User: A tyrosine sits midway along a strand of my target, the Mycoplasma ribosome-associated translation inhibitor RaiA. How does a 91-residue minibinder meet that site?
Target: MEFVTVNYSLNQTYNVHKNVFTQIVDKVASNFKKELRITEEIQANVIKGGEDIEFIIEIAIDKTGDASKIILDFSKAIEERVVDIINSKPSNIQIKLTRRF
Starting binder: QDLFELLESLKESDEYKAAYKFLIKVIRKLLKAFGLNLNAKIRVKEKEKEKKDKKGKVERGIIELEADGKRYLIEYEIEGNKVTLPLNYLN

In silico complex, binder last:
């Protein structure tokens, strides 16, 4: 499944390729470049028959950073950008912290 | 803002004008999400009307956006009231 389908109104529908969502995660991460690094290819999976998106993101966090706060802020930023694009929250943002740097 | 200029360049019926207005709304949602200037200049670079998809008219093309001193090319597809952005070049 390659596209999220959005019913904008009763008779207007648009499709957004899943790669848009990996690009938005990269964009958000660039605002956190002192705090975190993305360490693997971002997985943006179209789910619920094309009506939703979910993420699996692997990161490293700065050794002096507050991991809980950074992950929360990063997740919230991603959520807000997804809402900007498709007018709904993604059902799942899974962030895996695997190392510090 | 630049939407009126795009619509004036079209020789298409009112249905196509509505589809382009909708396409521009979708593109502006993307601009907002990427933190880009919502007043970006928007031009149609290439336009192919019919695709060999049996029945419906399918228009494919490339939109050029100029935002924050950078140029972006976005492929699009319009089929009736449906707009598809198969690939995003906004980075």

Model: That tyrosine is Y14. The binder's second helix lies over it and reaches the target's helices, while the binder's fourth strand pairs with the strand carrying Y14. All structures and outcomes here are computed, and none has been confirmed by experiment. Each step is compared with the reference, the best design so far.

User: What happens with F22N and L90T together?

Model: Binder F22, on the second helix, rests against target Y8, Q12, T13 and Y14, while loop residue L90 grazes target Q23. The result is a large predicted loss, with no reliable pose. Losing the ring's broad contact is a plausible cause, though the replacements cannot be separated.

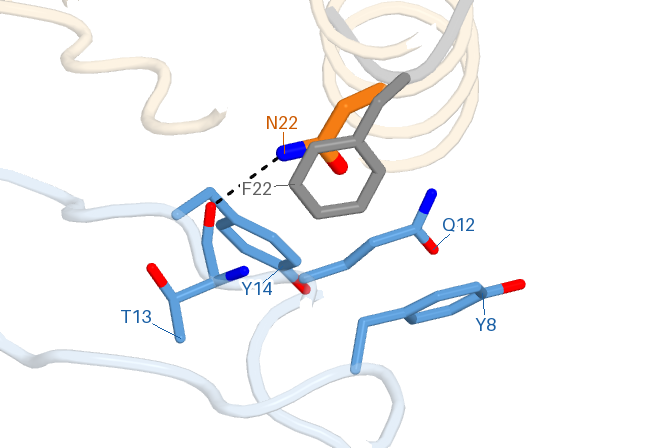
F22N beside target Y8, Q12, T13 and Y14, with the old side chain gray, the new one orange and the target's residues blue. Only one of the repeated predictions is pictured each time, with dashes for its possible hydrogen bonds; the description keeps to bonds found in a majority of the models.

User: And P86N?

Model: Binder P86, in the fourth strand, only brushes target H17. Replacing it brings a predicted gain, and this becomes the reference. N86 hydrogen bonds to target N15, and binder V83 and L85 add backbone bonds to target N11 and T13. Binder K25 also bonds to target Y8, although a few other contacts go. Removing proline's rigid ring probably lets the strands pair more fully.

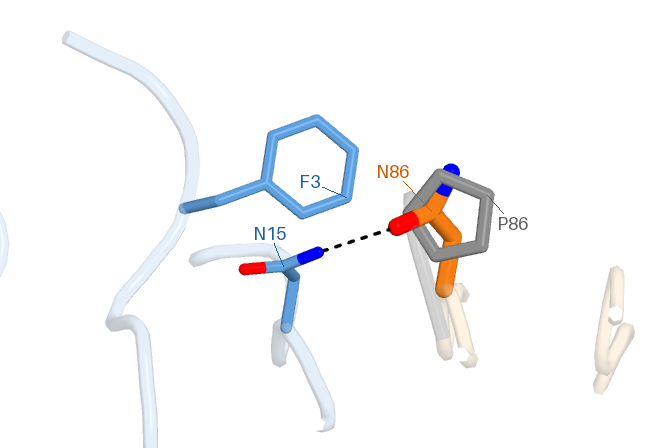
P86N near target F3 and N15, with the old binder laid onto the new pose.

User: What about K32R with N88D?

Model: Binder K32, on the helix, forms a salt bridge with target D84, and strand residue N88 lies against target H17. The prediction is essentially unchanged, so the reference stays. Both contacts survive, as might be expected when arginine keeps the positive charge and aspartate keeps asparagine's shape.

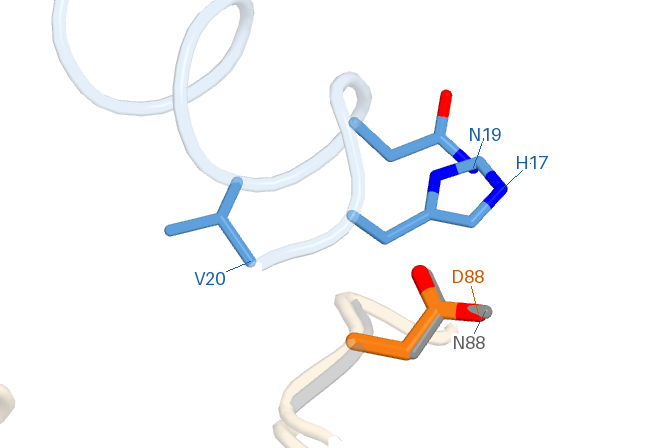
N88D with target H17, N19 and V20.

User: How does L30M fare?

Model: In the reference, the binder's helix residue L30 has only a glancing contact with target V20. Neither a gain nor a loss is predicted, and leucine stays. Methionine reaches V20 just as lightly, so either hydrophobic chain seems to serve.

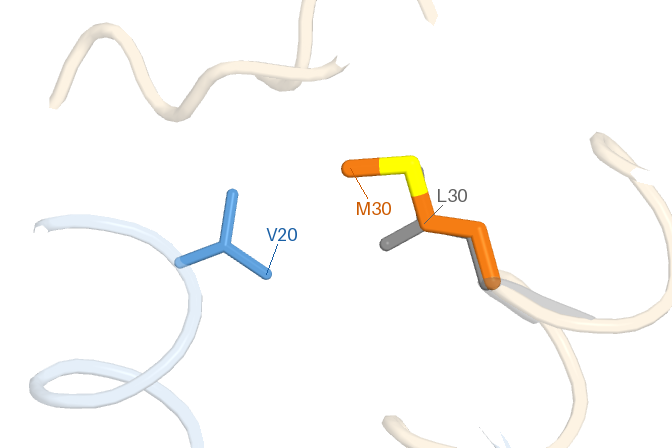
L30M next to target V20.

User: Suppose F22W enlarges the ring at position 22.

Model: Binder F22 covers target Y8 and the stretch from Q12 to Y14. Tryptophan gives a predicted loss and is dropped. It touches the same four residues, but binder K25 stops packing against target Y8. Contacts appear elsewhere too, so crowding by the larger ring is only a tentative explanation.

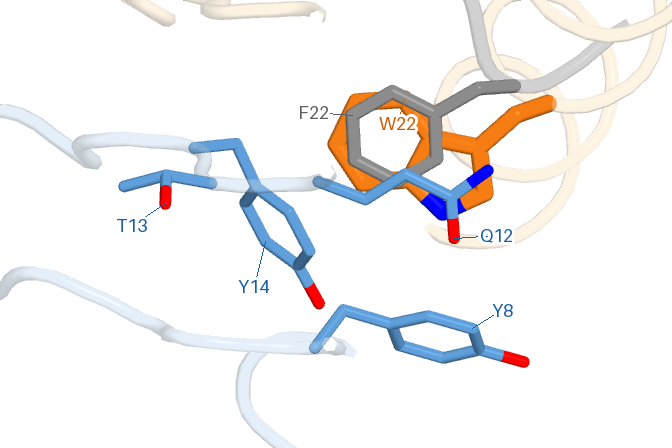
F22W among target Y8, Q12, T13 and Y14.

User: What does K29Y do?

Model: Binder K29 extends from the helix to hydrogen bond with target N87. The design comes out about level, leaving the reference as it is. Tyrosine gives up that bond and leans on target Y14, apparently an even trade.

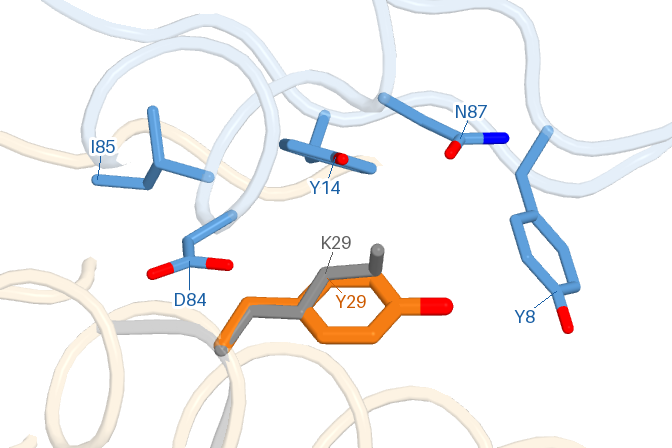
K29Y with target Y8, Y14, D84, I85 and N87.

User: And V26Y?

Model: Binder V26, one helical turn from F22, sits against target Y14. A large predicted loss follows, so valine is kept. The tyrosine still meets Y14, but binder F22, K25 and F34 lose contacts with target T13, Y8 and K27, respectively. This suggests that the space fits a small side chain and a ring disturbs the helix's seating.

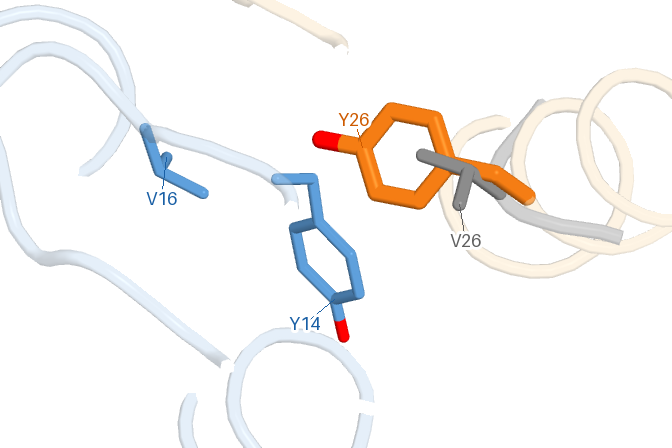
V26Y beside target Y14 and V16.

User: How about A33R with V83Y?

Model: Binder A33 nestles against I85 on a target helix, and binder V83 makes backbone bonds with target N11 and T13. The pair is set aside after a large predicted loss. No dependable pose emerges. A long charged chain may suit the hydrophobic I85 poorly, or tyrosine may upset the strand pairing.

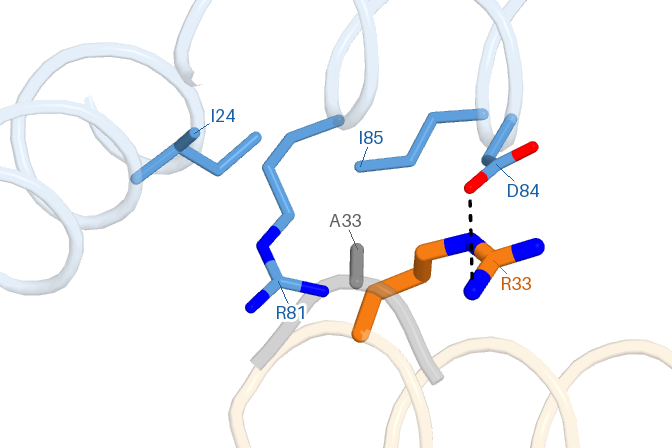
A33R near target I24, R81, D84 and I85.

User: What comes of A18N and F22S?

Model: On the binder's helix, A18 skims target Q12, while F22 spans its four target residues. Here the predicted loss is large, and neither replacement is kept. N18 still hardly reaches Q12. S22 touches and hydrogen bonds to Q12 but leaves target Y8, T13 and Y14. One polar bond probably cannot replace that packing, though N18 may contribute.

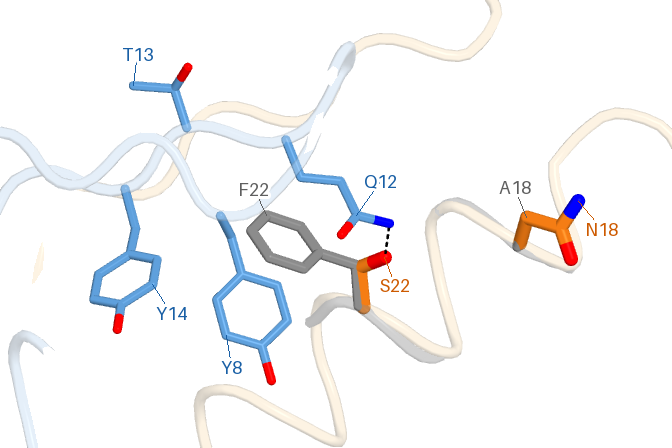
F22S and A18N with target Y8, Q12, T13 and Y14.

User: And A33L with L87I?

Model: Binder A33 touches target I85. In the strand, binder L87 makes backbone bonds to target N15 and H17 and packs against V16. Together they give a predicted loss and are not carried forward. L33 reaches target I24 and R81 as well as I85, and I87 adds target Y14 to its existing contacts. However, binder K32 loses its salt bridge to target D84, and binder K29 swaps target N87 for the D84 backbone. The added bulk may shift the helix, but neither replacement is isolated.

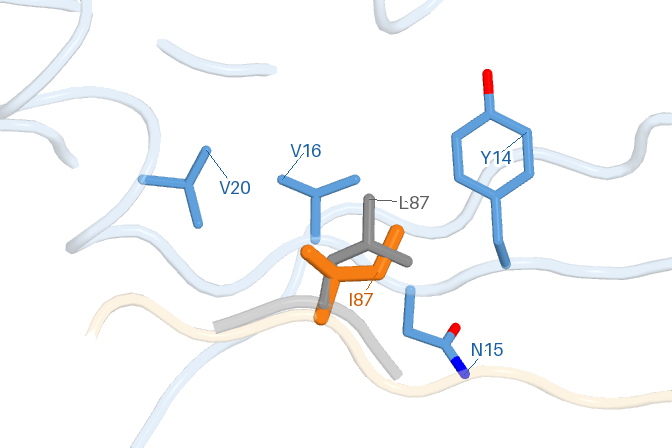
L87I alongside target Y14, N15, V16 and V20.

User: What if position 86 changes again, with N86Y?

Model: Binder N86 hydrogen bonds to target N15. Tyrosine yields a predicted gain, making this the reference. Its ring lies against target F3 and N15, while binder K29 and L30 take over from A33 in contacting target I85. Covering the target's aromatic F3 appears to be worth more than the side-chain hydrogen bond.

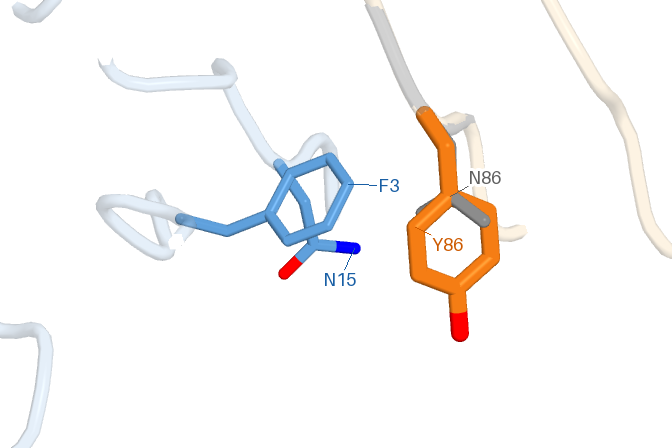
N86Y against target F3 and N15.

User: What about F22Y with N81L?

Model: Binder F22 still covers target Y8, Q12, T13 and Y14, and loop residue N81 only grazes target N11. The outcome is a predicted loss, so the reference holds. Y22 hydrogen bonds to the backbone of target T13 and Y14 but no longer packs on T13, and L81 stays peripheral. Burying a hydroxyl may cost more than those bonds return, although L81 could share responsibility.

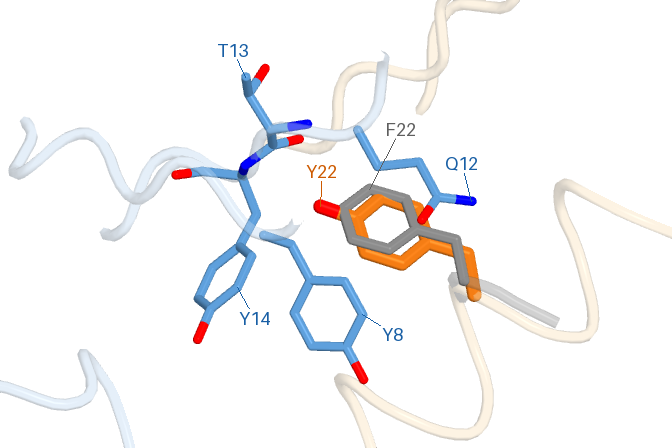
F22Y with target Y8, Q12, T13 and Y14.

User: And T84I combined with Y86N?

Model: Binder T84 lightly touches target T13 and N15, and Y86 rests on target F3 and N15. This is a large predicted loss, and both are discarded. I84 remains marginal, while N86 touches F3 and bonds to N15. Binder L85 loses a backbone bond to target N15. Undoing the tyrosine's gain probably explains part of the drop, and its size suggests that isoleucine adds a cost.

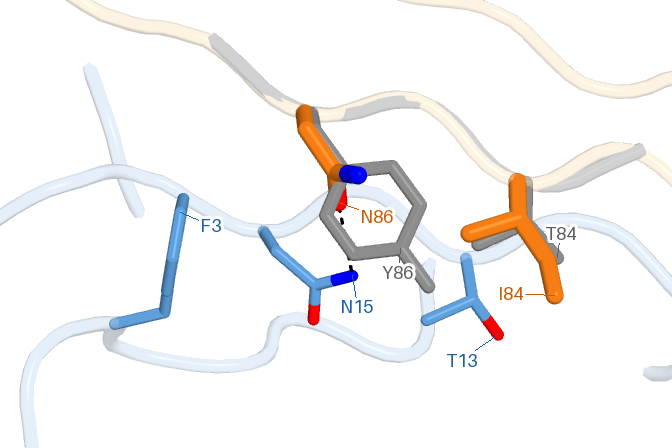
Y86N and T84I near target F3, T13 and N15.

User: How do A18G and L87Y do?

Model: Binder A18 brushes target Q12, and binder L87 pairs through its backbone with target N15 and H17. They bring a large predicted loss, leaving the reference in place. G18 still brushes Q12, and Y87 keeps the pairing while adding contact with target V20, so the contacts offer no explanation. Glycine might weaken the helix, or the ring might fit poorly.

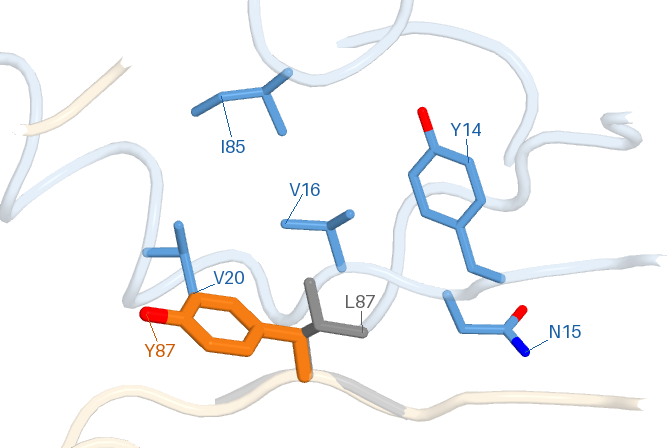
L87Y with target Y14, N15, V16, V20 and I85.

User: What about F22I on its own?

Model: Binder F22 lies across target Y8, Q12, T13 and Y14. Isoleucine produces a large predicted loss, so phenylalanine remains. I22 reaches only Y8 and Q12. Hydrophobicity alone seems insufficient: across the variants here, the best fit looks like a flat, nonpolar ring of phenylalanine's size.

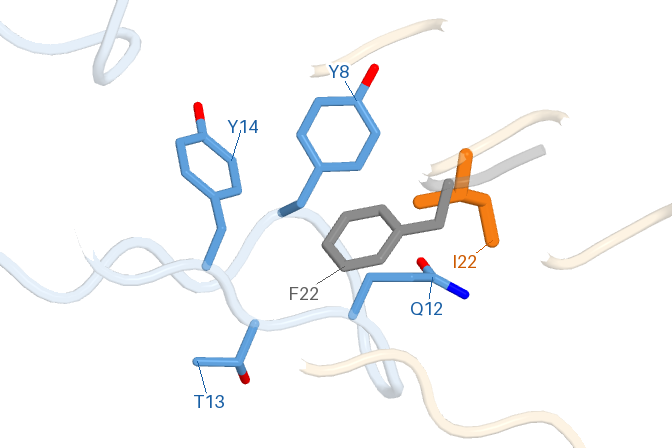
F22I beside target Y8, Q12, T13 and Y14.

User: And K82H with L85V?

Model: Both are in the binder's fourth strand. K82 just reaches target N11, while L85 makes backbone bonds with target T13 and N15 and packs against Y14. The pair gives a predicted gain and becomes the reference. H82 settles against N11, V85 keeps leucine's contacts, and binder V83 and L87 gain packing on target Q12 and V16. Valine's preference for strands may help, as may histidine's ring, but the credit cannot be divided.

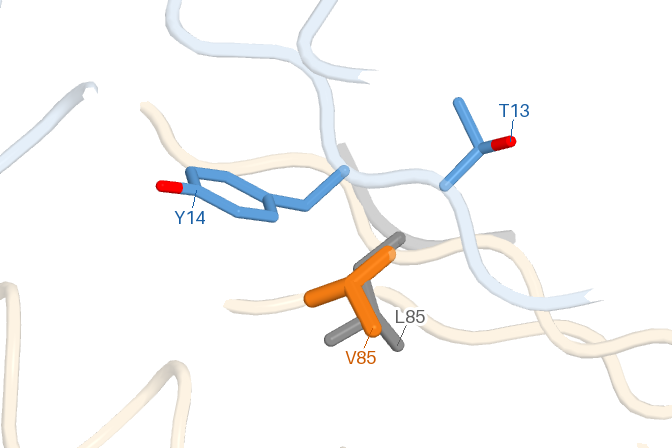
L85V next to target T13 and Y14.

User: What happens with K11I and N88T?

Model: Binder K11, on the first helix, has no consistent target contact, and binder N88 rests against target H17. A predicted loss results, and the reference stands. I11 makes no lasting contact either, and T88 still meets H17. Binder Y89 exchanges its hydrogen bond to target Q23 for a backbone bond to target N19. That shift might matter, but the cause is unclear.

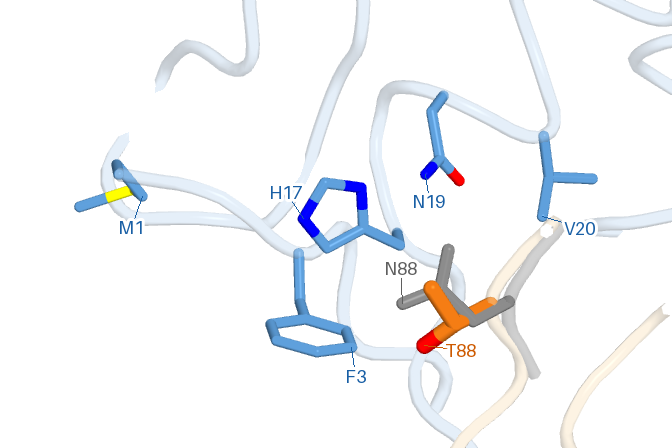
N88T with target M1, F3, H17, N19 and V20.

User: Which design is best overall?

Model: The one carrying K82H, L85V and P86Y, the last reached by way of asparagine. It shows a large predicted gain over the start, with a confidently modelled interface.
Final binder: QDLFELLESLKESDEYKAAYKFLIKVIRKLLKAFGLNLNAKIRVKEKEKEKKDKKGKVERGIIELEADGKRYLIEYEIEGNHVTVYLNYLN

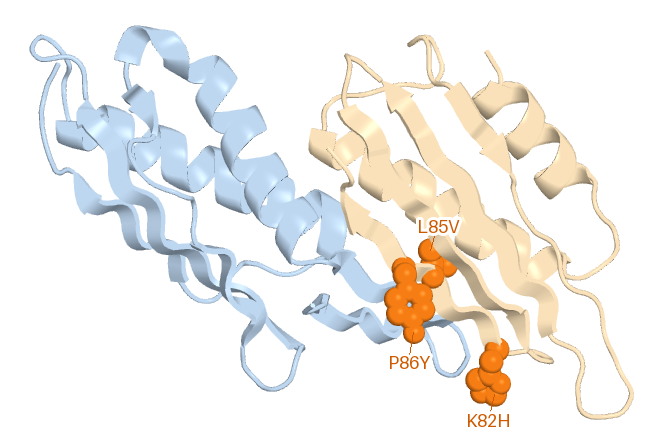
The whole final complex, with the target pale blue, the binder pale orange and the side chains that differ from the start as orange spheres.

User: So what does this target want from a binder?

Model: The predictions favor a strand that pairs along target N11 to H17 through the backbone of binder positions 83, 85 and 87. At binder position 86, tyrosine covering target F3 does better than asparagine, which does better than proline. Binder H82 and V85 are favored as a pair.

On the binder's helix, they favor phenylalanine at 22 and a small hydrophobic residue at 26, both against target Y14. The best design also keeps a positive charge at 32 facing target D84, alanine at 33 against target I85, and F34 on the target helix from V20 to K27. Binder positions 29 and 30 tolerate the alternatives tried.

The predictions argue against replacing binder F22 or putting a large ring at 26. Bulkier residues at binder positions 33, 83 and 87, and isoleucine at 84, also appear in losing designs, though only alongside other replacements.